Engineer: The target is bacterial large ribosomal subunit protein uL24: MAGLKRIRKNDEVIVIAGRDRGKRGRVTLVDAERNRVVIEGVNLVKRHTKPNPQKQVQGGIVEQEAAIHASNVMLVDPVSGKRTRVGMRTESDGRKVRVSRRKDGGVIDK

The starting minibinder is: EERIEVSDDVMYDLLDNADNIVMSPEDEAVFDSLTVFYADVDDLPELSDAQRAAFERLMRKVAALR

This is the structural model for those sequences.
């Protein structure tokens, strides 16, 4: 299971490569076309905002999460709490669920 | 044993300890390449000679944490 099918919105993930390596967070957006994801608290960039009195927006510098490539993250296995590769298993009711490939891991999908 | 076989156990050991070791730019580039492959591909990475040298340097640093 590769790419964006591996990672879904609201998954817990950890960054495994690049400048944010080691950071964990929840996926807030999945960009299927670019194979990128936005993760809470990861890849923060500073943006200048203009004041907008009509919306009561005070100008300043705002930190926002920018997208990173999905290949730079792994899912966090809820049983072990550690990063994991993801496999697919068909449950007895016919549902296909994501599972951890770690020896100490469990089912990722509820 | 002098040569470290690539396995799931070894890859997870490296990944779990990567935040605690210092990597040269050369070794970090290999680390990034191997881990991106490992995360995204349903197989174990195959190492070139240069990648193996970097991998073994990294695994020696991981072992030193113990």
């Amino acid at each position: 299971m590769a790419g964006l099918k591996r990672i879904r919105k609201n998954d817990e993930v950890i960054v495994i490569a690049g400048r944010d390596r080691g950071k964990r967070g929840r996926v807030t957006l999945v960009d299927a076309e670019r194979n990128r994801v936005v993760i809470e608290g990861v890849n923060l960039v500073k943006r200048h905002t203009k004041p907008n009195p009509q919306k009561q927006v005070q100008g300043g510098i705002v930190e926002q999460e920018a997208a990173i490539h999905a290949s730079n993250v792994m899912l966090v296995d809820p049983v072990s709490g550690k990063r994991t590769r993801v496999g697919m298993r068909t449950e007895s009711d016919g549902r296909k669920v994501r599972v951890s490939r770690r020896k100490d891991g469990g089912v990722i999908d509820k | 044993e002098e040569r470290i076989e690539v396995s799931d156990d070894v890859m997870y050991d490296l990944l779990d300890n990567a935040d605690n070791i210092v990597m040269s730019p050369e070794d970090e580039a290999v680390f990034d390449s191997l881990t991106v492959f490992y995360a995204d591909v349903d197989d174990l990475p195959e190492l070139s000679d240069a990648q193996r040298a970097a991998f073994e340097r990294l695994m020696r640093k991981v072992a030193a944490l113990r």

Analyst: All effects on binding are estimated from modeled structures, and neither has been tested experimentally.

Engineer: Is binding diminished when the binder carries L15→Q?

Analyst: Yes, it is predicted to be diminished. In helix 1, L15 rests against target M74 and R83, and its backbone hydrogen-bonds to R83. The mutant has no reliable pose, but polar glutamine probably suits that greasy contact less well.

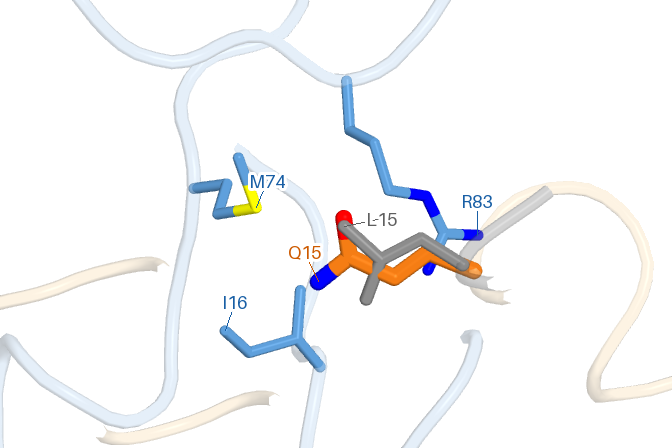
L15→Q beside target I16, M74 and R83, with the old side chain gray, the new one orange and target residues blue. The close-ups each come from a single predicted structure, whose polar contacts are dashed; the description keeps to bonds found in a majority of the models.

Engineer: Could Y38→I boost affinity?

Analyst: No, it likely reduces it. Y38 in helix 2 lies against target M74 and R85, with a hydrogen bond from its backbone to R85. Isoleucine's placement is uncertain, but its short, branched chain may not cover what the ring does.

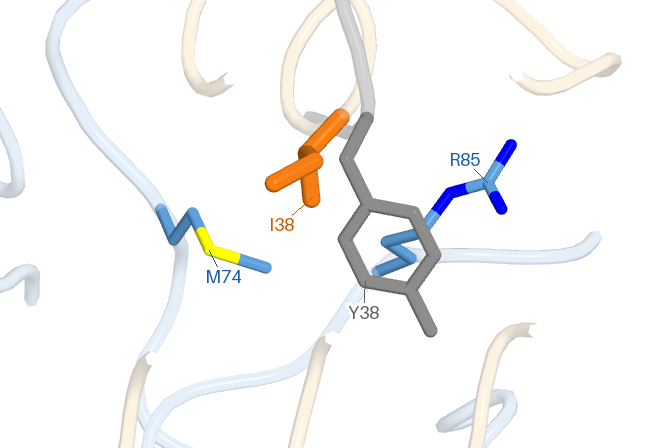
Y38→I beside target M74 and R85.

Engineer: Quick question: does Y38→E make it bind better?

Analyst: No, modeled binding is worse. Glutamate could in principle pair with target R85, but no dependable pose emerges. Charge seems a poor substitute for the ring's packing.

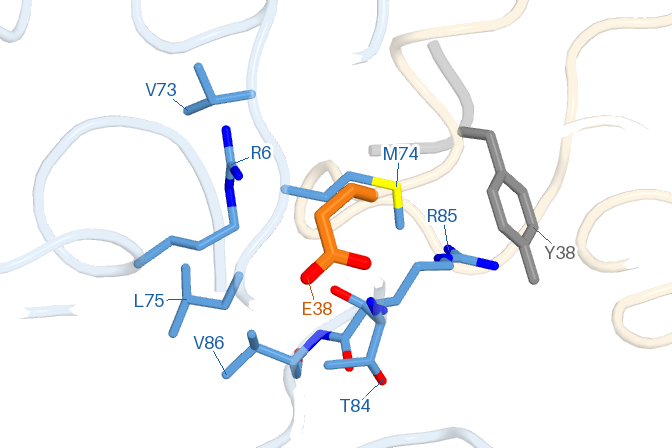
Y38→E overlaid on the parent's pose, near target R6, M74 and R85.

Engineer: Up, down or flat: how does L15→H affect binding?

Analyst: Down, in the prediction. The new contacts are unresolved, but histidine, like glutamine, is more polar than leucine and may sit poorly against target M74.

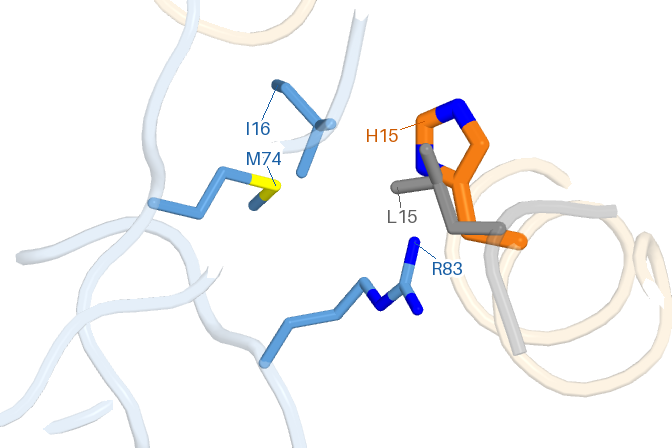
L15→H beside target I16, M74 and R83.

Engineer: Does Y12→K/E28→Y/V36→M reduce binding?

Analyst: Yes, predicted binding falls sharply. In helix 1, Y12 contacts target T84 and R102 and hydrogen-bonds to the R85 backbone. In helix 2, E28 forms a salt bridge with target R21, and V36 touches target S71. The mutant cannot be placed reliably, and no single swap can take the blame.

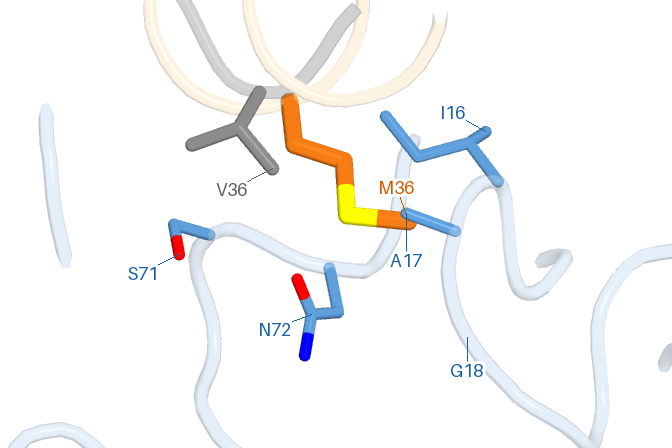
V36→M overlaid on the parent's pose, near target A17, S71 and N72.

Engineer: Is binding diminished with E28→K alone?

Analyst: Yes, it is expected to weaken. The pose is uncertain, but reversing the charge presumably replaces the salt bridge to target R21 with repulsion.

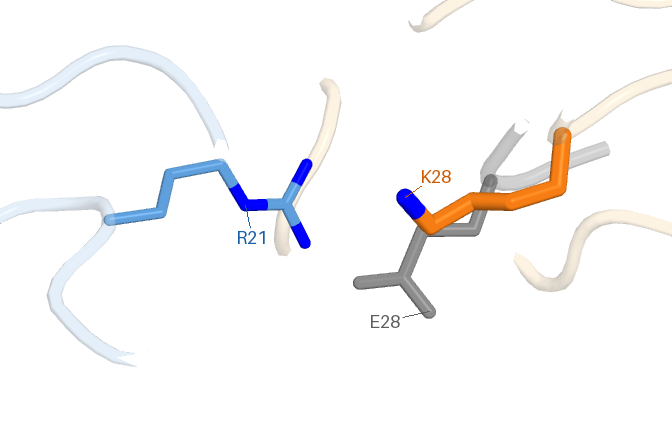
E28→K beside target R21.

Engineer: Could L44→W boost affinity?

Analyst: No, the computed affinity drops. This loop leucine only grazes target R85, and the mutant has no trustworthy pose, so the contacts don't explain the loss.

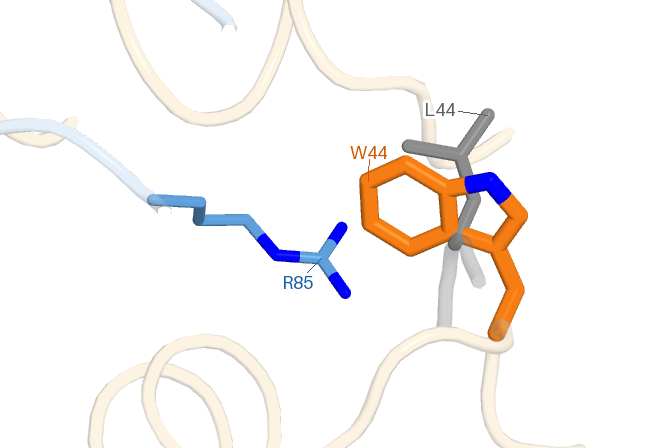
L44→W beside target R85.

Engineer: Does Y38→L make it bind better?

Analyst: No, it is predicted to bind worse, with no clear pose. Leucine is hydrophobic yet falls short like isoleucine, suggesting that target M74 and R85 favor tyrosine's broad, flat ring.

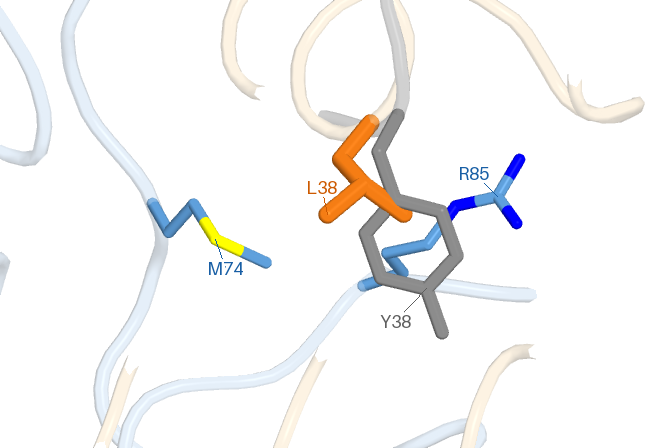
Y38→L beside target M74 and R85.

Engineer: Up, down or flat for A39→L?

Analyst: Down, as modeled. A39 in helix 2 sets its methyl group against target M74. Leucine's position is unsettled, but it may be too large for that space.

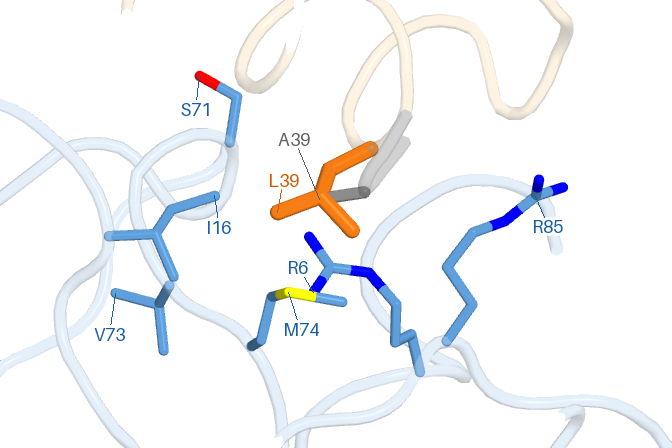
A39→L near target R6, S71 and M74.

Engineer: Does D19→W/F31→W/D32→F reduce binding?

Analyst: Yes, the predicted loss is large. D19 in helix 1 brushes target R21, G22 and R83. In helix 2, F31 leans on target R21 and D32 on target A17. No convincing pose results. Added bulk or the removal of two acids near a basic surface could be responsible.

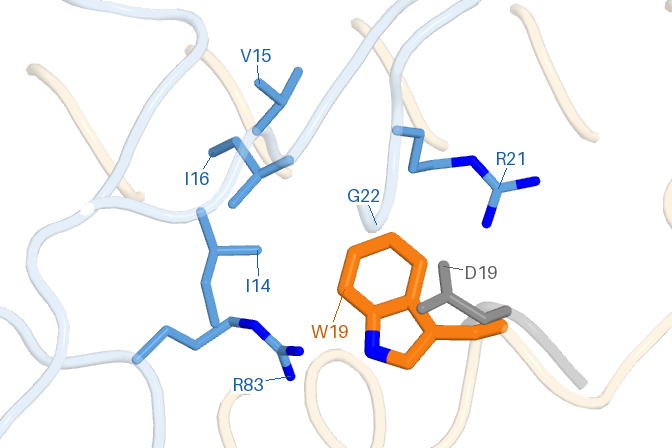
D19→W near target R21, G22 and R83.

Engineer: Is binding diminished in the F31→H mutant?

Analyst: No, predicted binding is greatly enhanced, and this becomes the parent sequence. Where phenylalanine pressed against target R21, histidine only skims target I16 and R21. Elsewhere, binder D19 gains a salt bridge to target R83 and binder V36 meets target N72, while binder D43 loses its backbone hydrogen bond to target R85. The interface may settle differently, as the local contacts alone don't explain the gain.

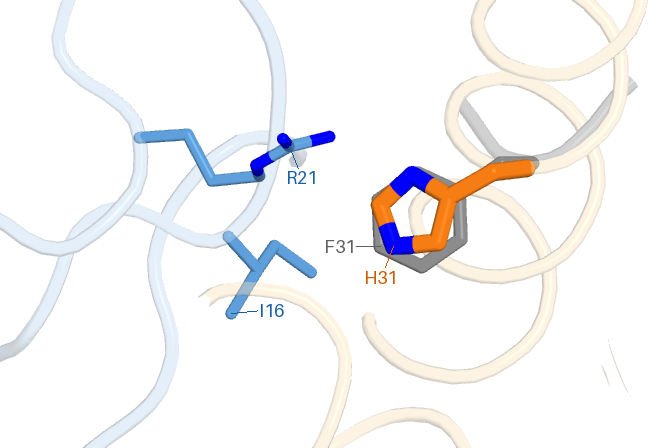
F31→H beside target I16 and R21.

Engineer: Could L15→A boost this parent's affinity?

Analyst: No, a steep drop is predicted. L15 now nestles against target I16, M74 and R83. The mutant's pose is uncertain, but alanine is probably too short to fill that patch.

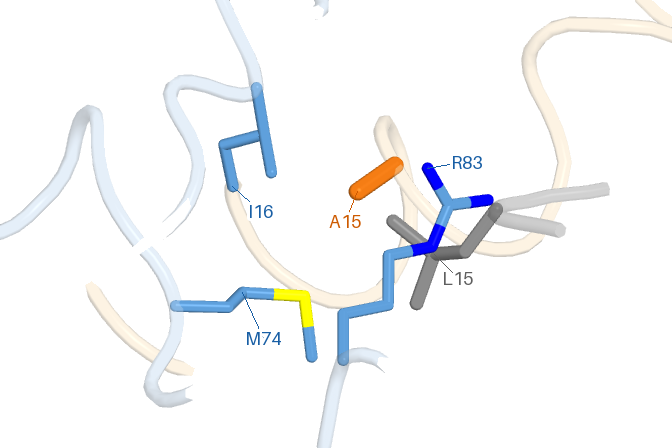
L15→A beside target I16, M74 and R83.

Engineer: Quick question: does T35→A improve binding?

Analyst: Yes, modeled binding goes up, and the swap joins the parent sequence. T35 in helix 2 hardly reaches target I16 and A17, whereas alanine sits against I16, perhaps because a small nonpolar group fits more closely. Binder D16 gains a salt bridge to target R83, and binder D43 recovers its bond to target R85. Binder L15 and V36 lose their contacts with target I16 and N72, respectively.

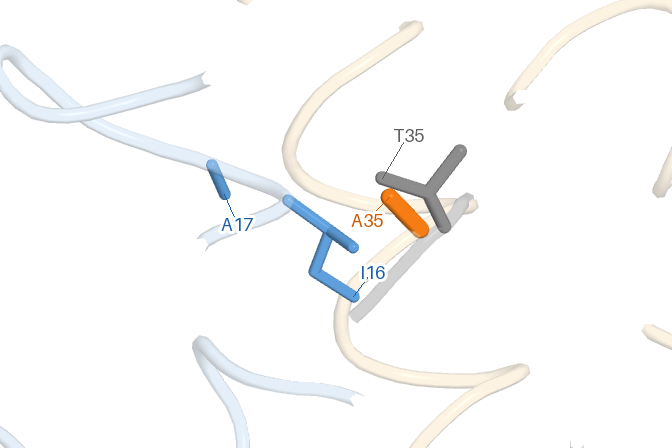
T35→A beside target I16 and A17.

Engineer: Up, down or flat for L15→D?

Analyst: Far down, by prediction. In this parent, L15's backbone hydrogen-bonds to target R83. Aspartate could keep that bond, yet gives no reliable pose. Together with the other swaps here, this suggests that leucine's hydrophobic bulk matters.

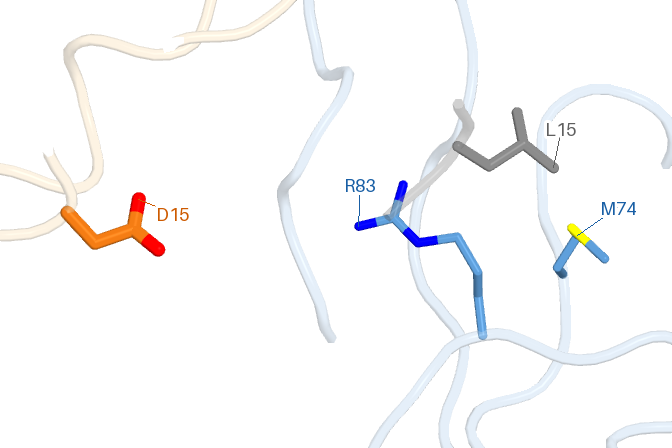
L15→D overlaid on the parent's pose, beside target M74 and R83.

Engineer: Does D9→S/D19→H/A39→K reduce binding?

Analyst: Yes, a heavy reduction is expected. In helix 1, D9 and D19 form salt bridges with target K103 and R21, respectively. Binder A39 touches target M74 and bonds through its backbone to target R6. The new contacts are unknown, but removing two acids and adding a lysine plausibly clashes with this positive surface. The individual effects can't be separated.

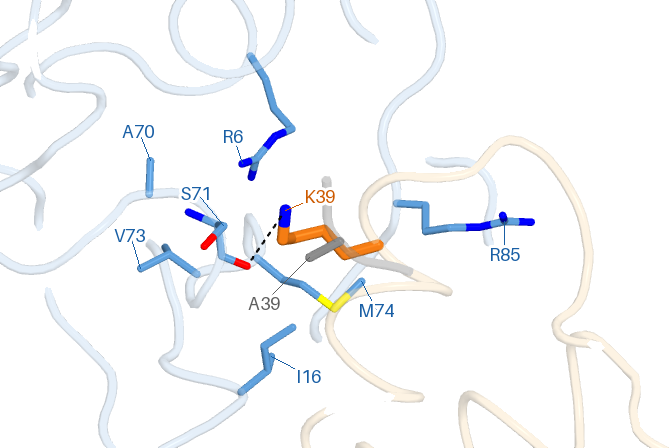
A39→K near target R6, M74 and R85.

Engineer: Is binding diminished with H31→Y/D40→N/V41→S?

Analyst: No, it is predicted to be enhanced, and all three swaps enter the parent sequence. Y31 lies against target R21 and hydrogen-bonds to the target's I16 backbone, where histidine made only light contact. In helix 2, N40 trades a salt bridge with target R6 for a hydrogen bond, stays against target S71 and adds a bond to its backbone. In the loop, S41 keeps valine's backbone bond to target R85.

Meanwhile, binder D32 loses its links to target G18 and R21, and binder A35 leaves target I16. The new hydrogen bonds may outweigh those losses, but no swap earns the credit alone.

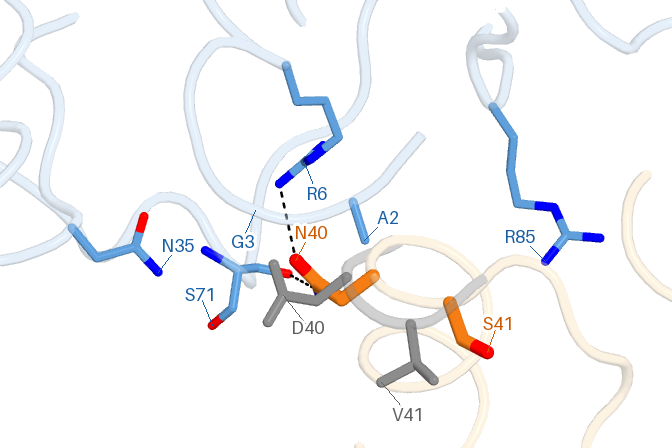
D40→N/V41→S near target R6, S71 and R85.

Engineer: Could D8→W boost affinity?

Analyst: No, computed affinity falls greatly. D8 in helix 1 forms a salt bridge with target R85, while tryptophan merely lies against it. Binder D42 gains a bridge to that arginine, but binder D43 loses its backbone bond to it, and binder Y12 parts from target T84. Charge appears more useful than bulk at position 8.

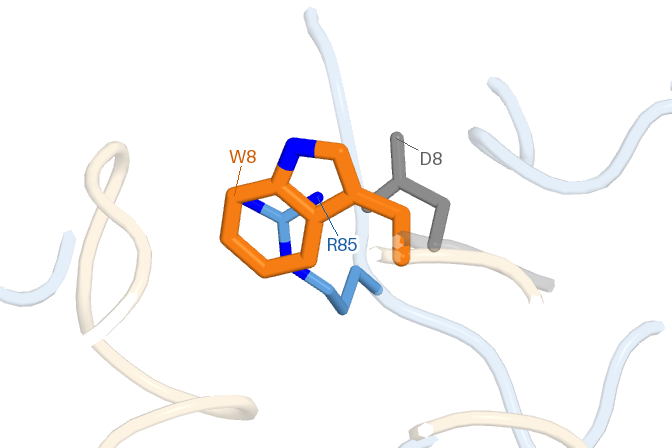
D8→W beside target R85.

Engineer: Which design ranks best overall?

Analyst: The F31→Y/T35→A/D40→N/V41→S mutant, which has a confidently modeled interface and is predicted to bind far better than the start: EERIEVSDDVMYDLLDNADNIVMSPEDEAVYDSLAVFYANSDDLPELSDAQRAAFERLMRKVAALR

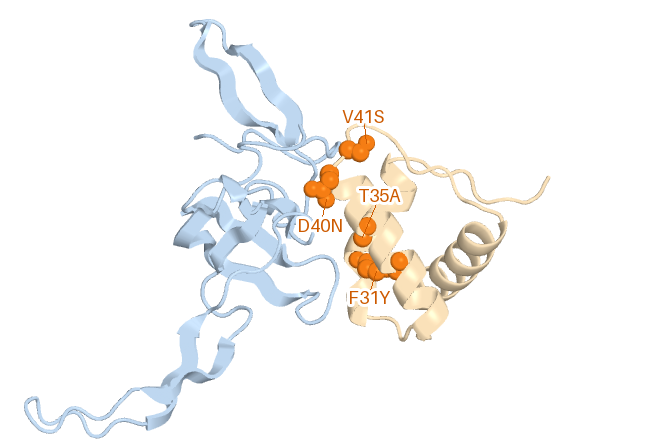
The final complex, with the target pale blue, the binder pale orange and the side chains that differ from the start as orange spheres.

Engineer: What does this target want from a binder?

Analyst: The predictions favor acids facing its basic residues. Binder D8 pairs with target R85, and in the same order, D9 with K103, D16 with R102, D19 with R21 and R83, E28 with R21, and D42 with R101.

For packing, they favor leucine at binder position 15 against target M74 and R83, tyrosine at 38 against target R85, and small alanines at 35 and 39. Binder Y12 also covers target T84 and R102, though it is never changed alone. At 31, histidine outranks phenylalanine, and the best design combines tyrosine there with N40 and S41, all making hydrogen bonds.

They disfavor a small or polar residue at binder position 15, losing the ring at 38, a positive charge at 28, a larger side chain at 39, and tryptophan at 8 or 44.